Editing an Antibody Against a GNAT Acetyltransferase

The target is a GNAT-family acetyltransferase from Anaerofustis. The site spans strands, a loop and a neighboring helical patch, and the binder is an antibody Fv. All structures and outcomes here come from prediction, not measurement.

Target sequence: MIQRLTDKYIDDVIKIWLNENLNAHDFIDKDYFIKNYDIVREMLPKAEVYICKENKNVIGFIGIDNGYIAGLFVSDKYKRKGIGSNLIGFAKDKYEKLSLHVFKENNNALNFYLKHGFKIISKEINEDTNHYEYLMEYKKDLT

Starting antibody: VH: QVQLVQSGAEVKKPGSSVKVSCKASGGTFTKYAIHWVRQAPGQGLEWIGRILAFYDLINYNQKFKGRATITADKSTSTAYMELSSLRSEDTAVYYCARKGKPPSGIFAYWGQGTLVTVSS VL: QIQLTQSPSSLSASVGDRVTITCSASSSVFSVYWYQQKPGKAPKAWIYYADRLDSGVPSRFSGSGSGTDYTLTISSLQPEDFATYYCQQEDDPSYTFGGGTKVEIK

Predicted complex (target, then binder):
């Protein structure tokens, strides 16, 4: 079930955030993610974040800022169970337009978003890392 | 609101150096790259380089490597661009610039510009 | 690095004219940005991602294009539109700008 993040689950969410970034973005120096850990943790209670739980365990989450997806993460143990598709579907129900950045080297995420109707709009340098990202957009189909 | 305020105009002799400052306000200085772009009189825009102070990450246009030095002072929210071994061709307005917040990738904020004149 | 060629380099036009400016990339890019610059002023963000107007840009401006060929169009030129327009790319790390197109009063 998908619900709004509460203070109870912040530590679970930030651990997923770190672990999944380190796994998916091994081409980026892990110090980048480690340096941002406390900043992201501090932002979580102020942000629009939705969690997916199985029993008492947080298994994935999505962070959104007015249609901009700041992050979508599924715990490695729960991948290939449609959790990512459920989270992106939840976002599509709330917003007419969605956008996000995905690192060019992250082929799995790129293919996931293409499969879910996102299109590449731009190629940009991520100034934090000097790696390229694609800006991707989804626009709800009125037909 | 984000503002970028630059140091005043400078007149320099060939072979000397100039250091231009760019003070940022109204935003998180260390988390956004400060870019430097110049414009010679009657000419177009030329990117010099950038600094992202939070990560101490600095990148230069290859044309300026070895002559340009970009630095930042986090305590004053100020970026600096120093250009050495000045030539008459370095006469230009020097701008600092910063991108807007995602998803925008455009240089949304610009300093007022600093005229550097290399006379001789 | 990717070169951007703007055409024309300058043009003279009257108030009310339709104006089209081109930006051609030496290799395919996903998008370009456009800036407006008036004499003595810093550039202003104008159009991002080829066709998205920045906040406060009048609706008489539009952008289009893909691949190597991009355009900025002013449907009915106004006195405040006399300026130089620059395109810019980010598909490689050079941040190359076009040479600019100066729009002058005829």
């Amino acid at each position: 079930m998908i619900q709004r993040l509460t203070d109870k689950y912040i530590d679970d969410v930030i651990k997923i955030w770190l672990n999944e970034n380190l796994n998916a973005h091994d081409f980026i120096d892990k110090d980048y993610f480690i340096k941002n850990y406390d900043i992201v943790r501090e932002m979580l209670p102020k942000a629009e974040v939705y969690i997916c739980k199985e029993n008492k365990n947080v298994i994935g989450f999505i962070g959104i800022d007015n249609g901009y997806i700041a992050g979508l993460f599924v715990s490695d143990k729960y991948k290939r169970k449609g959790i990512g598709s459920n989270l992106i579907g939840f976002a599509k129900d709330k917003y007419e337009k969605l956008s996000l950045h995905v690192f060019k080297e992250n082929n799995n995420a790129l293919n996931f978003y293409l499969k879910h109707g996102f299109k590449i709009i731009s190629k940009e340098i991520n100034e934090d890392t000097n790696h390229y990202e694609y800006l991707m957009e989804y626009k709800k189909d009125l037909t | 609101q984000v503002q970028l305020v630059q140091s005043g105009a400078e007149v320099k002799k060939p072979g000397s150096s100039v250091k231009v400052s760019c003070k940022a306000s109204g935003g998180t200085f260390t988390k956004y790259a400060i870019h430097w772009v110049r414009q010679a009189p009657g000419q177009g825009l030329e990117w010099i380089g950038r600094i992202l102070a939070f990560y101490d990450l600095i990148n230069y246009n290859q044309k300026f490597k070895g002559r340009a030095t970009i630095t930042a002072d986090k305590s004053t929210s100020t970026a600096y661009m120093e250009l050495s071994s000045l030539r008459s061709e370095d006469t230009a307005v020097y701008y600092c610039a910063r991108k807007g917040k995602p998803p925008s990738g455009i240089f949304a904020y610009w300093g007022q510009g600093t005229l550097v004149t290399v006379s001789s | 690095q990717i070169q951007l060629t703007q055409s024309p380099s300058s043009l003279s036009a009257s108030v009310g004219d339709r104006v089209t400016i081109t930006c051609s990339a030496s290799s395919s890019v996903f998008s370009v940005y456009w800036y407006q610059q008036k004499p003595g002023k810093a550039p202003k963000a104008w159009i991002y991602y080829a066709d998205r107007l920045d906040s406060g840009v009048p609706s008489r401006f539009s952008g289009s294009g893909s691949g190597t060929d991009y355009t900025l169009t002013i449907s009915s030129l106004q006195p405040e539109d006399f300026a130089t327009y620059y395109c810019q790319q980010e598909d490689d790390p050079s941040y190359t700008f076009g040479g600019g197109t100066k729009v002058e009063i005829k």

Antibody residues are marked HC (heavy chain) or LC (light chain), and unmarked residues belong to the target. Numbering is sequential along each chain. Every round edits the parent sequence, the best design so far, and is compared with it.

Problem 1. HC Ser104→Arg in CDR-H3 comes with LC Phe30→Trp in CDR-L1. The serine has no lasting target contact, while the phenylalanine rests against Ile120, Ser122, Lys123 and Tyr134. How does the pair fare?

Solution. Predicted affinity rises, and both edits enter the parent sequence. The arginine finds no steady partner either, and the tryptophan keeps Ile120, Ser122 and Lys123 but not Tyr134. The broader ring may cover this strand better, but neither edit can be credited alone.

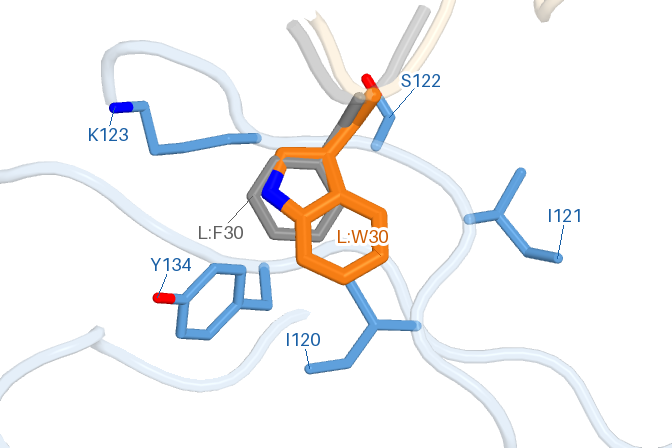
LC Phe30→Trp, with the old side chain gray, the new one orange, and target Ile120, Ile121, Ser122, Lys123 and Tyr134 blue. Here and below, any dashes link polar atoms that lie close in one sampled model; the description keeps to bonds found in a majority of the models.

Problem 2. LC Pro93 in CDR-L3 grazes Ile125 and Tyr132. What does LC Pro93→Leu do?

Solution. The variant ranks lower and is dropped. Leucine settles against both residues, but the salt bridge from HC Lys99 to Glu127 disappears. Proline's rigidity may hold the loop in a shape worth more than the added packing.

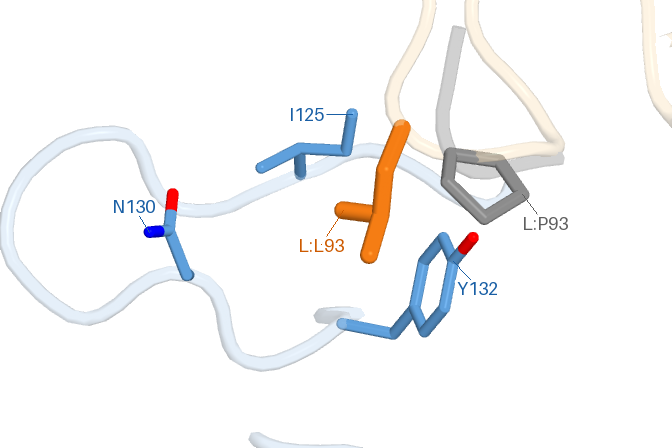
LC Pro93→Leu beside target Ile125, Asn130 and Tyr132.

Problem 3. HC Ala33 in CDR-H1 lies against Glu127, and LC Pro93 skims Ile125 and Tyr132. What follows from HC Ala33→His with LC Pro93→Glu?

Solution. Predicted affinity falls sharply, so the parent sequence stays. No reliable complex emerges. Histidine might crowd Glu127, or glutamate might loosen CDR-L3, but their effects cannot be separated.

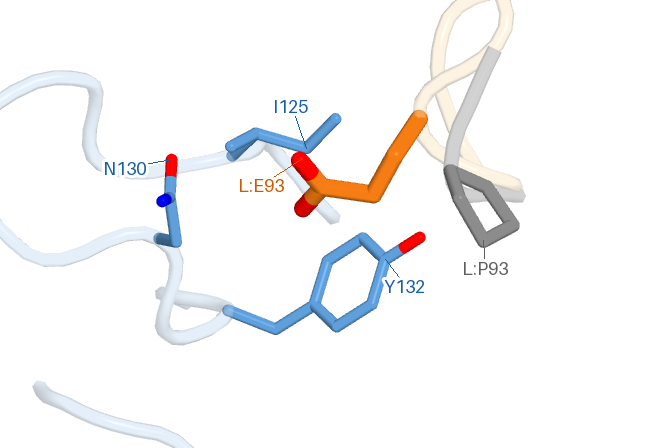
LC Pro93→Glu laid onto the parent's pose, near target Ile125, Asn130 and Tyr132.

Problem 4. HC His35 in CDR-H1 hydrogen-bonds to Glu127 in the target's loop. Where does HC His35→Trp rank?

Solution. It ranks far lower and is discarded, with the antibody's placement left uncertain. Tryptophan can also donate a hydrogen bond, but its larger ring probably cannot fit where histidine meets the carboxylate.

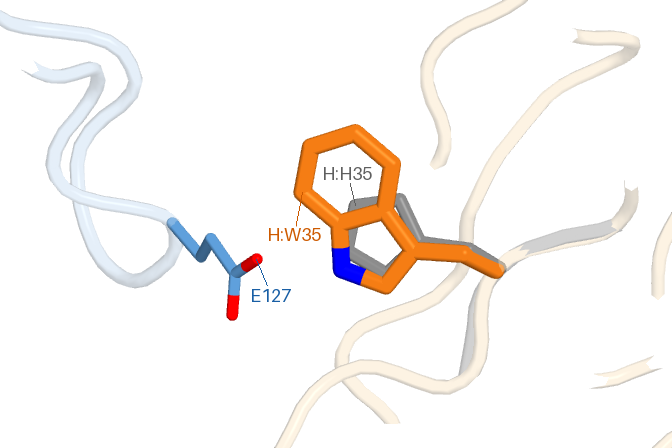
HC His35→Trp laid onto the parent's pose, with target Glu127.

Problem 5. LC Asp92→Trp replaces a CDR-L3 residue that only brushes Tyr132. What happens to predicted affinity?

Solution. It falls, and the aspartate stays. Tryptophan reaches Ile125, Asn130 and Tyr132, but HC Tyr55 leaves Lys35, HC Asn59 loses its hydrogen bond to Asn130, and HC Lys99 loses its salt bridge to Glu127. Making room for the ring seems to disturb the heavy chain's fit.

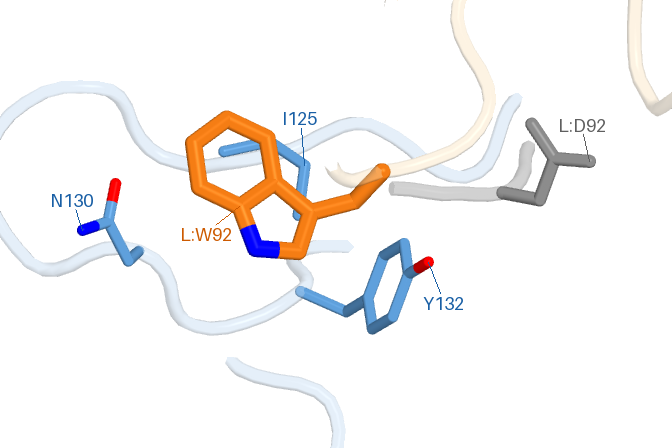
LC Asp92→Trp with target Ile125, Asn130 and Tyr132.

Problem 6. HC Lys99 in CDR-H3 lies along Glu127 and forms a salt bridge with it. How does HC Lys99→His compare?

Solution. The calculation strongly disfavors it, and lysine is retained. The complex cannot be modelled with confidence. Histidine is shorter and mostly neutral, so it probably fails to replace the positive charge beside Glu127.

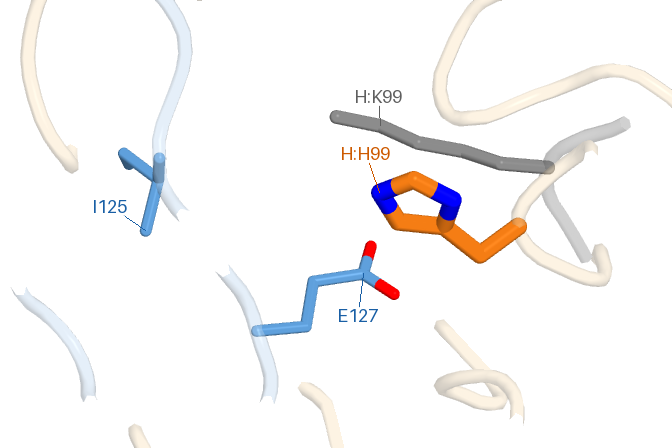
HC Lys99→His laid onto the parent's pose, near target Ile125 and Glu127.

Problem 7. LC Glu90 in CDR-L3 hydrogen-bonds to the Ile125 backbone and sits against Glu124, which shares its charge. What is the effect of LC Glu90→Asp?

Solution. This edit is predicted to be very harmful and is left behind. There is no dependable structure to inspect, but shortening the side chain may forfeit the backbone bond while keeping negative charge near Glu124.

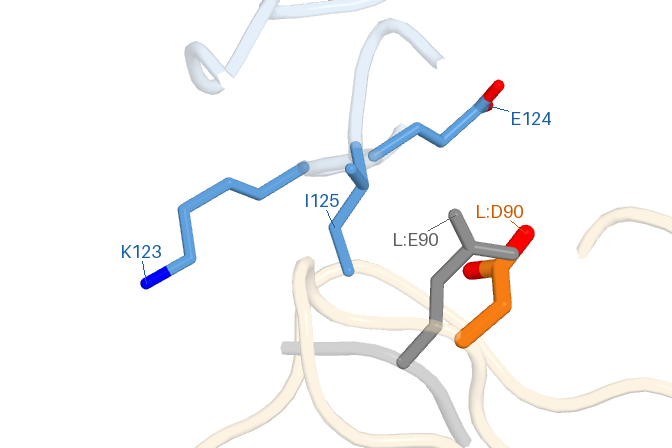
LC Glu90→Asp laid onto the parent's pose, with target Lys123, Glu124 and Ile125.

Problem 8. The ring of LC Tyr95 in CDR-L3 leans on Ile125. How does LC Tyr95→Asn fare?

Solution. It comes out behind in the prediction and is not kept. Asparagine makes no consistent target contact. HC Arg50 gains a hydrogen bond to the Glu127 backbone and HC Leu52 meets Glu127, but these apparently do not make up for uncovering the hydrophobic Ile125.

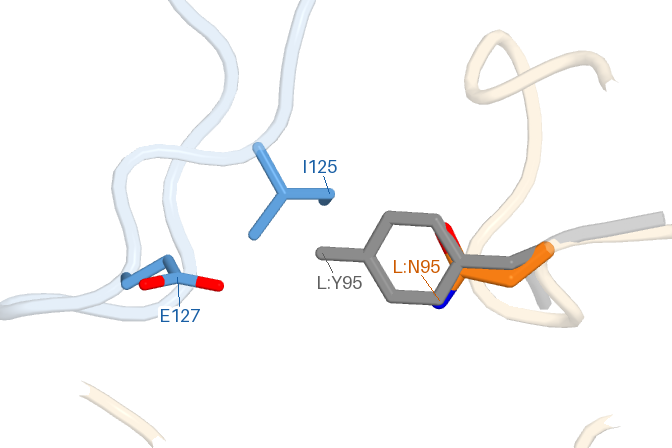
LC Tyr95→Asn beside target Ile125 and Glu127.

Problem 9. HC Arg50 in CDR-H2 hydrogen-bonds to Asn130. What does the calculation make of HC Arg50→Met?

Solution. Predicted affinity drops steeply, and arginine stays. No trustworthy binding arrangement is found. Methionine is long and flexible but has neither charge nor side-chain hydrogen-bond donors, which likely matter beside this acidic, polar loop.

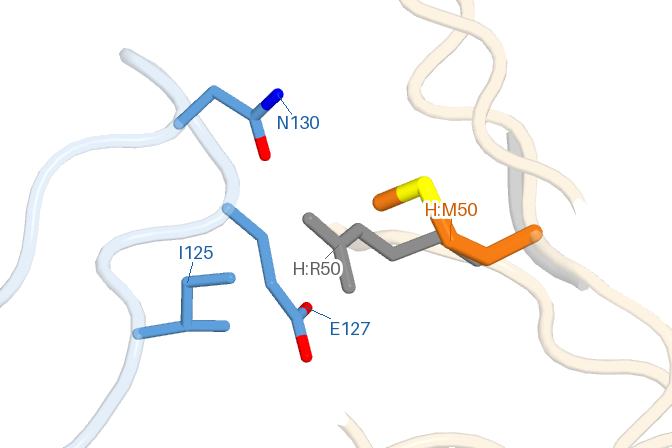
HC Arg50→Met with target Ile125, Glu127 and Asn130.

Problem 10. HC Gly105 in CDR-H3 makes only glancing contact with Glu124. What comes of HC Gly105→Lys?

Solution. The edit is disfavored by the calculation and set aside. Lysine packs against Glu124 and forms a salt bridge with it, and LC Tyr95 gains a hydrogen bond to Glu127. However, LC Glu90 stops packing against Glu124, HC Tyr55 leaves Lys35, and HC Asn59 loses its bond to Asn130. The new charge pair may cost too much in fit elsewhere.

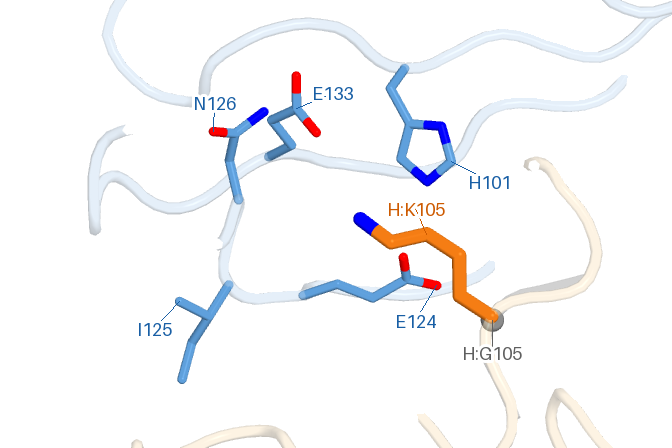
HC Gly105→Lys among target His101, Glu124, Ile125, Asn126 and Glu133.

Problem 11. This round combines HC His35→Tyr with HC Leu52→Tyr. The histidine hydrogen-bonds to Glu127, and the CDR-H2 leucine rests on Asp128. Where does the variant rank?

Solution. Far below the parent sequence, so neither edit is kept. Its position on the target is unresolved. Larger rings could crowd the target loop, as suspected for tryptophan at HC position 35, though either edit might be responsible.

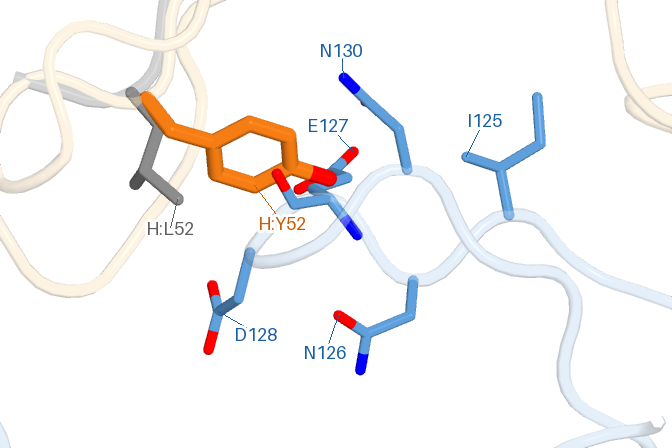
HC Leu52→Tyr laid onto the parent's pose, near target Glu127, Asp128 and Asn130.

Problem 12. HC Arg50→Tyr puts a phenol in place of the side chain that hydrogen-bonds to Asn130. What is the predicted effect?

Solution. The edit is predicted to be severely harmful and is rejected. It yields no convincing complex. With both methionine and tyrosine faring poorly, arginine's combination of reach, charge and donor groups appears to be what suits this position.

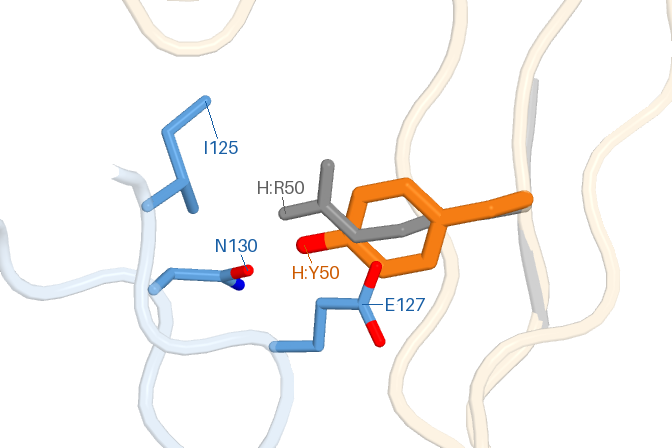
HC Arg50→Tyr laid onto the parent's pose, with target Ile125, Glu127 and Asn130.

Problem 13. HC Leu52 contacts Asp128, and LC Asp92 lightly touches Tyr132. How do HC Leu52→Glu and LC Asp92→Glu perform together?

Solution. They come out far behind in the prediction, leaving the parent sequence unchanged. The modelled placement is unreliable. Repulsion between HC Glu52 and Asp128 is a plausible cause, but the light-chain edit may contribute.

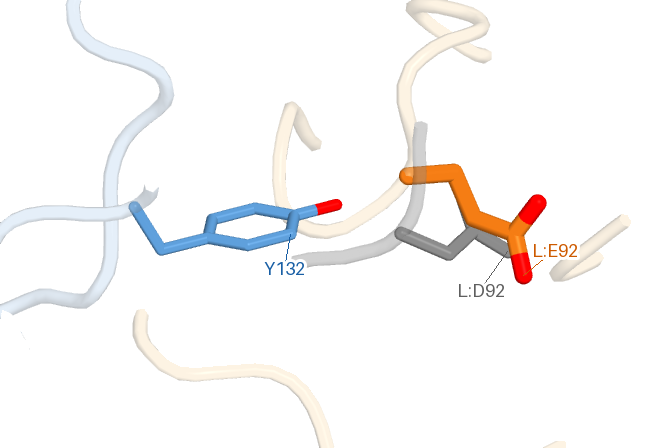
LC Asp92→Glu laid onto the parent's pose, beside target Tyr132.

Problem 14. LC Glu90→Gln swaps an acid for an amide where the side chain sits against Glu124 and bonds to the Ile125 backbone. Which way does predicted affinity move?

Solution. It rises, and the edit joins the parent sequence. Glutamine only skims Lys123, Glu124 and Ile125. Elsewhere HC Leu57 meets Thr129, LC Tyr33 hydrogen-bonds to Ser122 and LC Pro93 settles on Ile125, while HC Tyr55 leaves Lys35. Since aspartate, which keeps the charge, ranks far lower, relief of repulsion from Glu124 is the likely benefit.

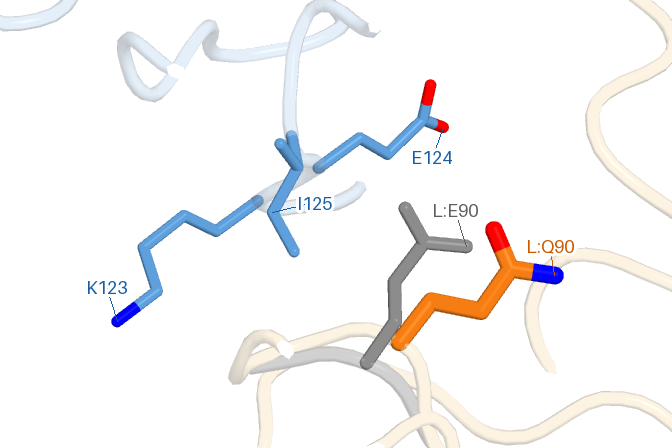
LC Glu90→Gln with target Lys123, Glu124 and Ile125.

Problem 15. LC Asp92 now grazes both Ile125 and Tyr132. What does LC Asp92→Tyr do?

Solution. The variant ranks much lower and is dropped. Tyrosine only brushes Tyr132, and LC Trp30 loses a contact with Tyr134 that it makes in the current parent. These small changes do not explain so large a fall, although tryptophan is also disfavored here.

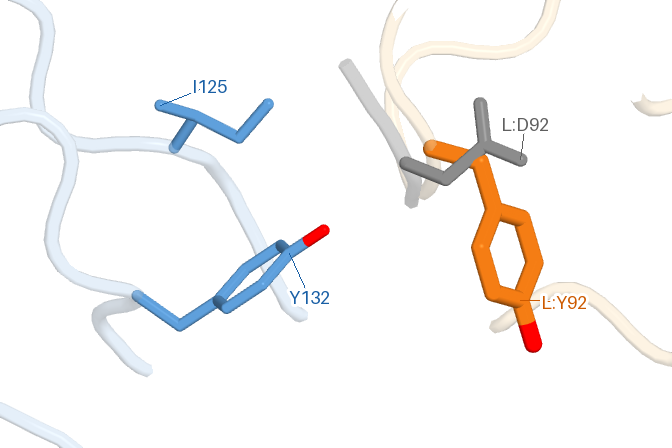
LC Asp92→Tyr near target Ile125 and Tyr132.

Problem 16. LC Asp91 in CDR-L3 lies against Lys123. How does LC Asp91→Glu compare?

Solution. The edit is predicted to be helpful and is carried forward. Glutamate stays against Lys123 and makes a backbone hydrogen bond to Tyr132. Meanwhile HC Leu57 leaves Asn130, LC Trp30 leaves Tyr134, and LC Tyr33 loses its bond to Ser122. The longer side chain may let the backbone sit more comfortably while keeping an acid near the lysine.

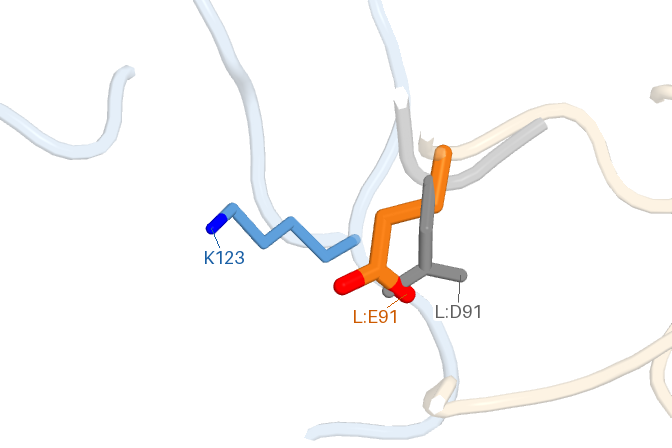
LC Asp91→Glu beside target Lys123.

Problem 17. HC Pro103 in CDR-H3 rests on Tyr68 and Ser99. What follows from HC Pro103→Phe?

Solution. Predicted affinity falls, so proline remains. Phenylalanine contacts His101 and Glu124 instead, and LC Glu91 gains a salt bridge to Lys123. But HC Lys101 loses its salt bridge to Asp65, HC Pro102 leaves Tyr68, and HC Ala33 leaves Glu127. The proline probably shapes CDR-H3 so that its neighbors meet the target.

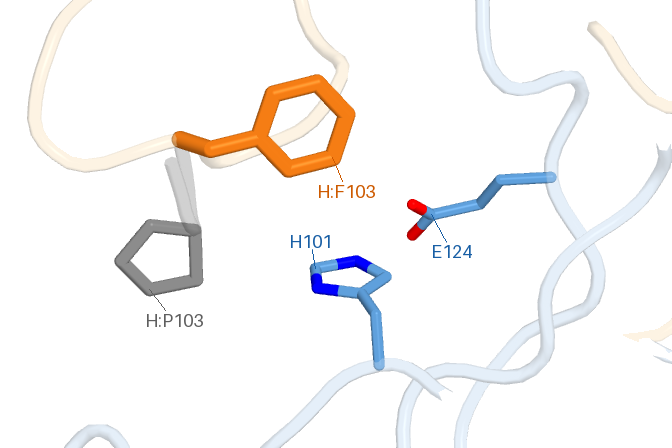
HC Pro103→Phe with target His101 and Glu124, the parent laid onto the variant's pose.

The best design is the one from round 16, carrying HC Ser104→Arg, LC Phe30→Trp, LC Glu90→Gln and LC Asp91→Glu. It ranks far higher than the start, and its interface is predicted with confidence.

Final antibody: VH: QVQLVQSGAEVKKPGSSVKVSCKASGGTFTKYAIHWVRQAPGQGLEWIGRILAFYDLINYNQKFKGRATITADKSTSTAYMELSSLRSEDTAVYYCARKGKPPRGIFAYWGQGTLVTVSS VL: QIQLTQSPSSLSASVGDRVTITCSASSSVWSVYWYQQKPGKAPKAWIYYADRLDSGVPSRFSGSGSGTDYTLTISSLQPEDFATYYCQQQEDPSYTFGGGTKVEIK

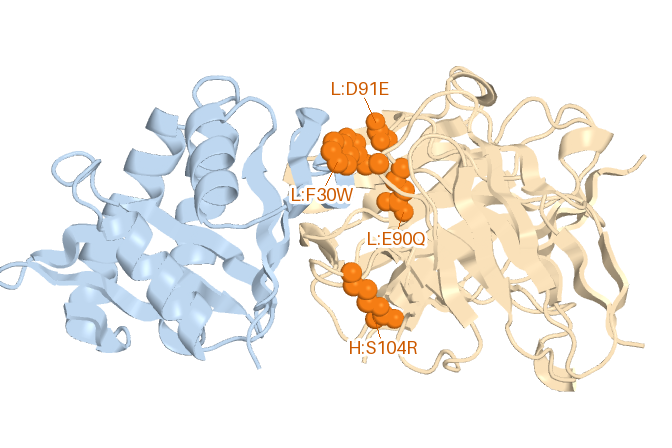
The whole final complex, with the target pale blue, the antibody pale orange, and side chains that differ from the start as orange spheres.

The predictions favor a binder that surrounds the target's acidic loop with positive charge and hydrogen-bond donors. HC His35, HC Lys99, HC Arg50 and LC Tyr95 engage Glu127, with the small HC Ala33 alongside, while HC Arg50 and HC Asn59 bond to Asn130 and HC Leu52 covers Asp128. In the final model, aromatic HC Phe54 and HC Tyr55 meet the helical patch, HC Lys101 pairs with Asp65, and HC Pro102 and HC Pro103 rest on Tyr68.

Along the strand from Ile120 to Ile125, the favored design offers aromatic rings at LC positions 30, 49 and 95, a neutral amide at LC 90 near Glu124, and glutamate at LC 91 beside Lys123. The predictions argue against enlarging HC His35, replacing HC Arg50 or HC Lys99, putting aromatic rings at LC 92, or giving up LC Pro93 or HC Pro103. A new local contact tends to be disfavored when it costs the heavy chain its contacts with Glu127 or Asn130.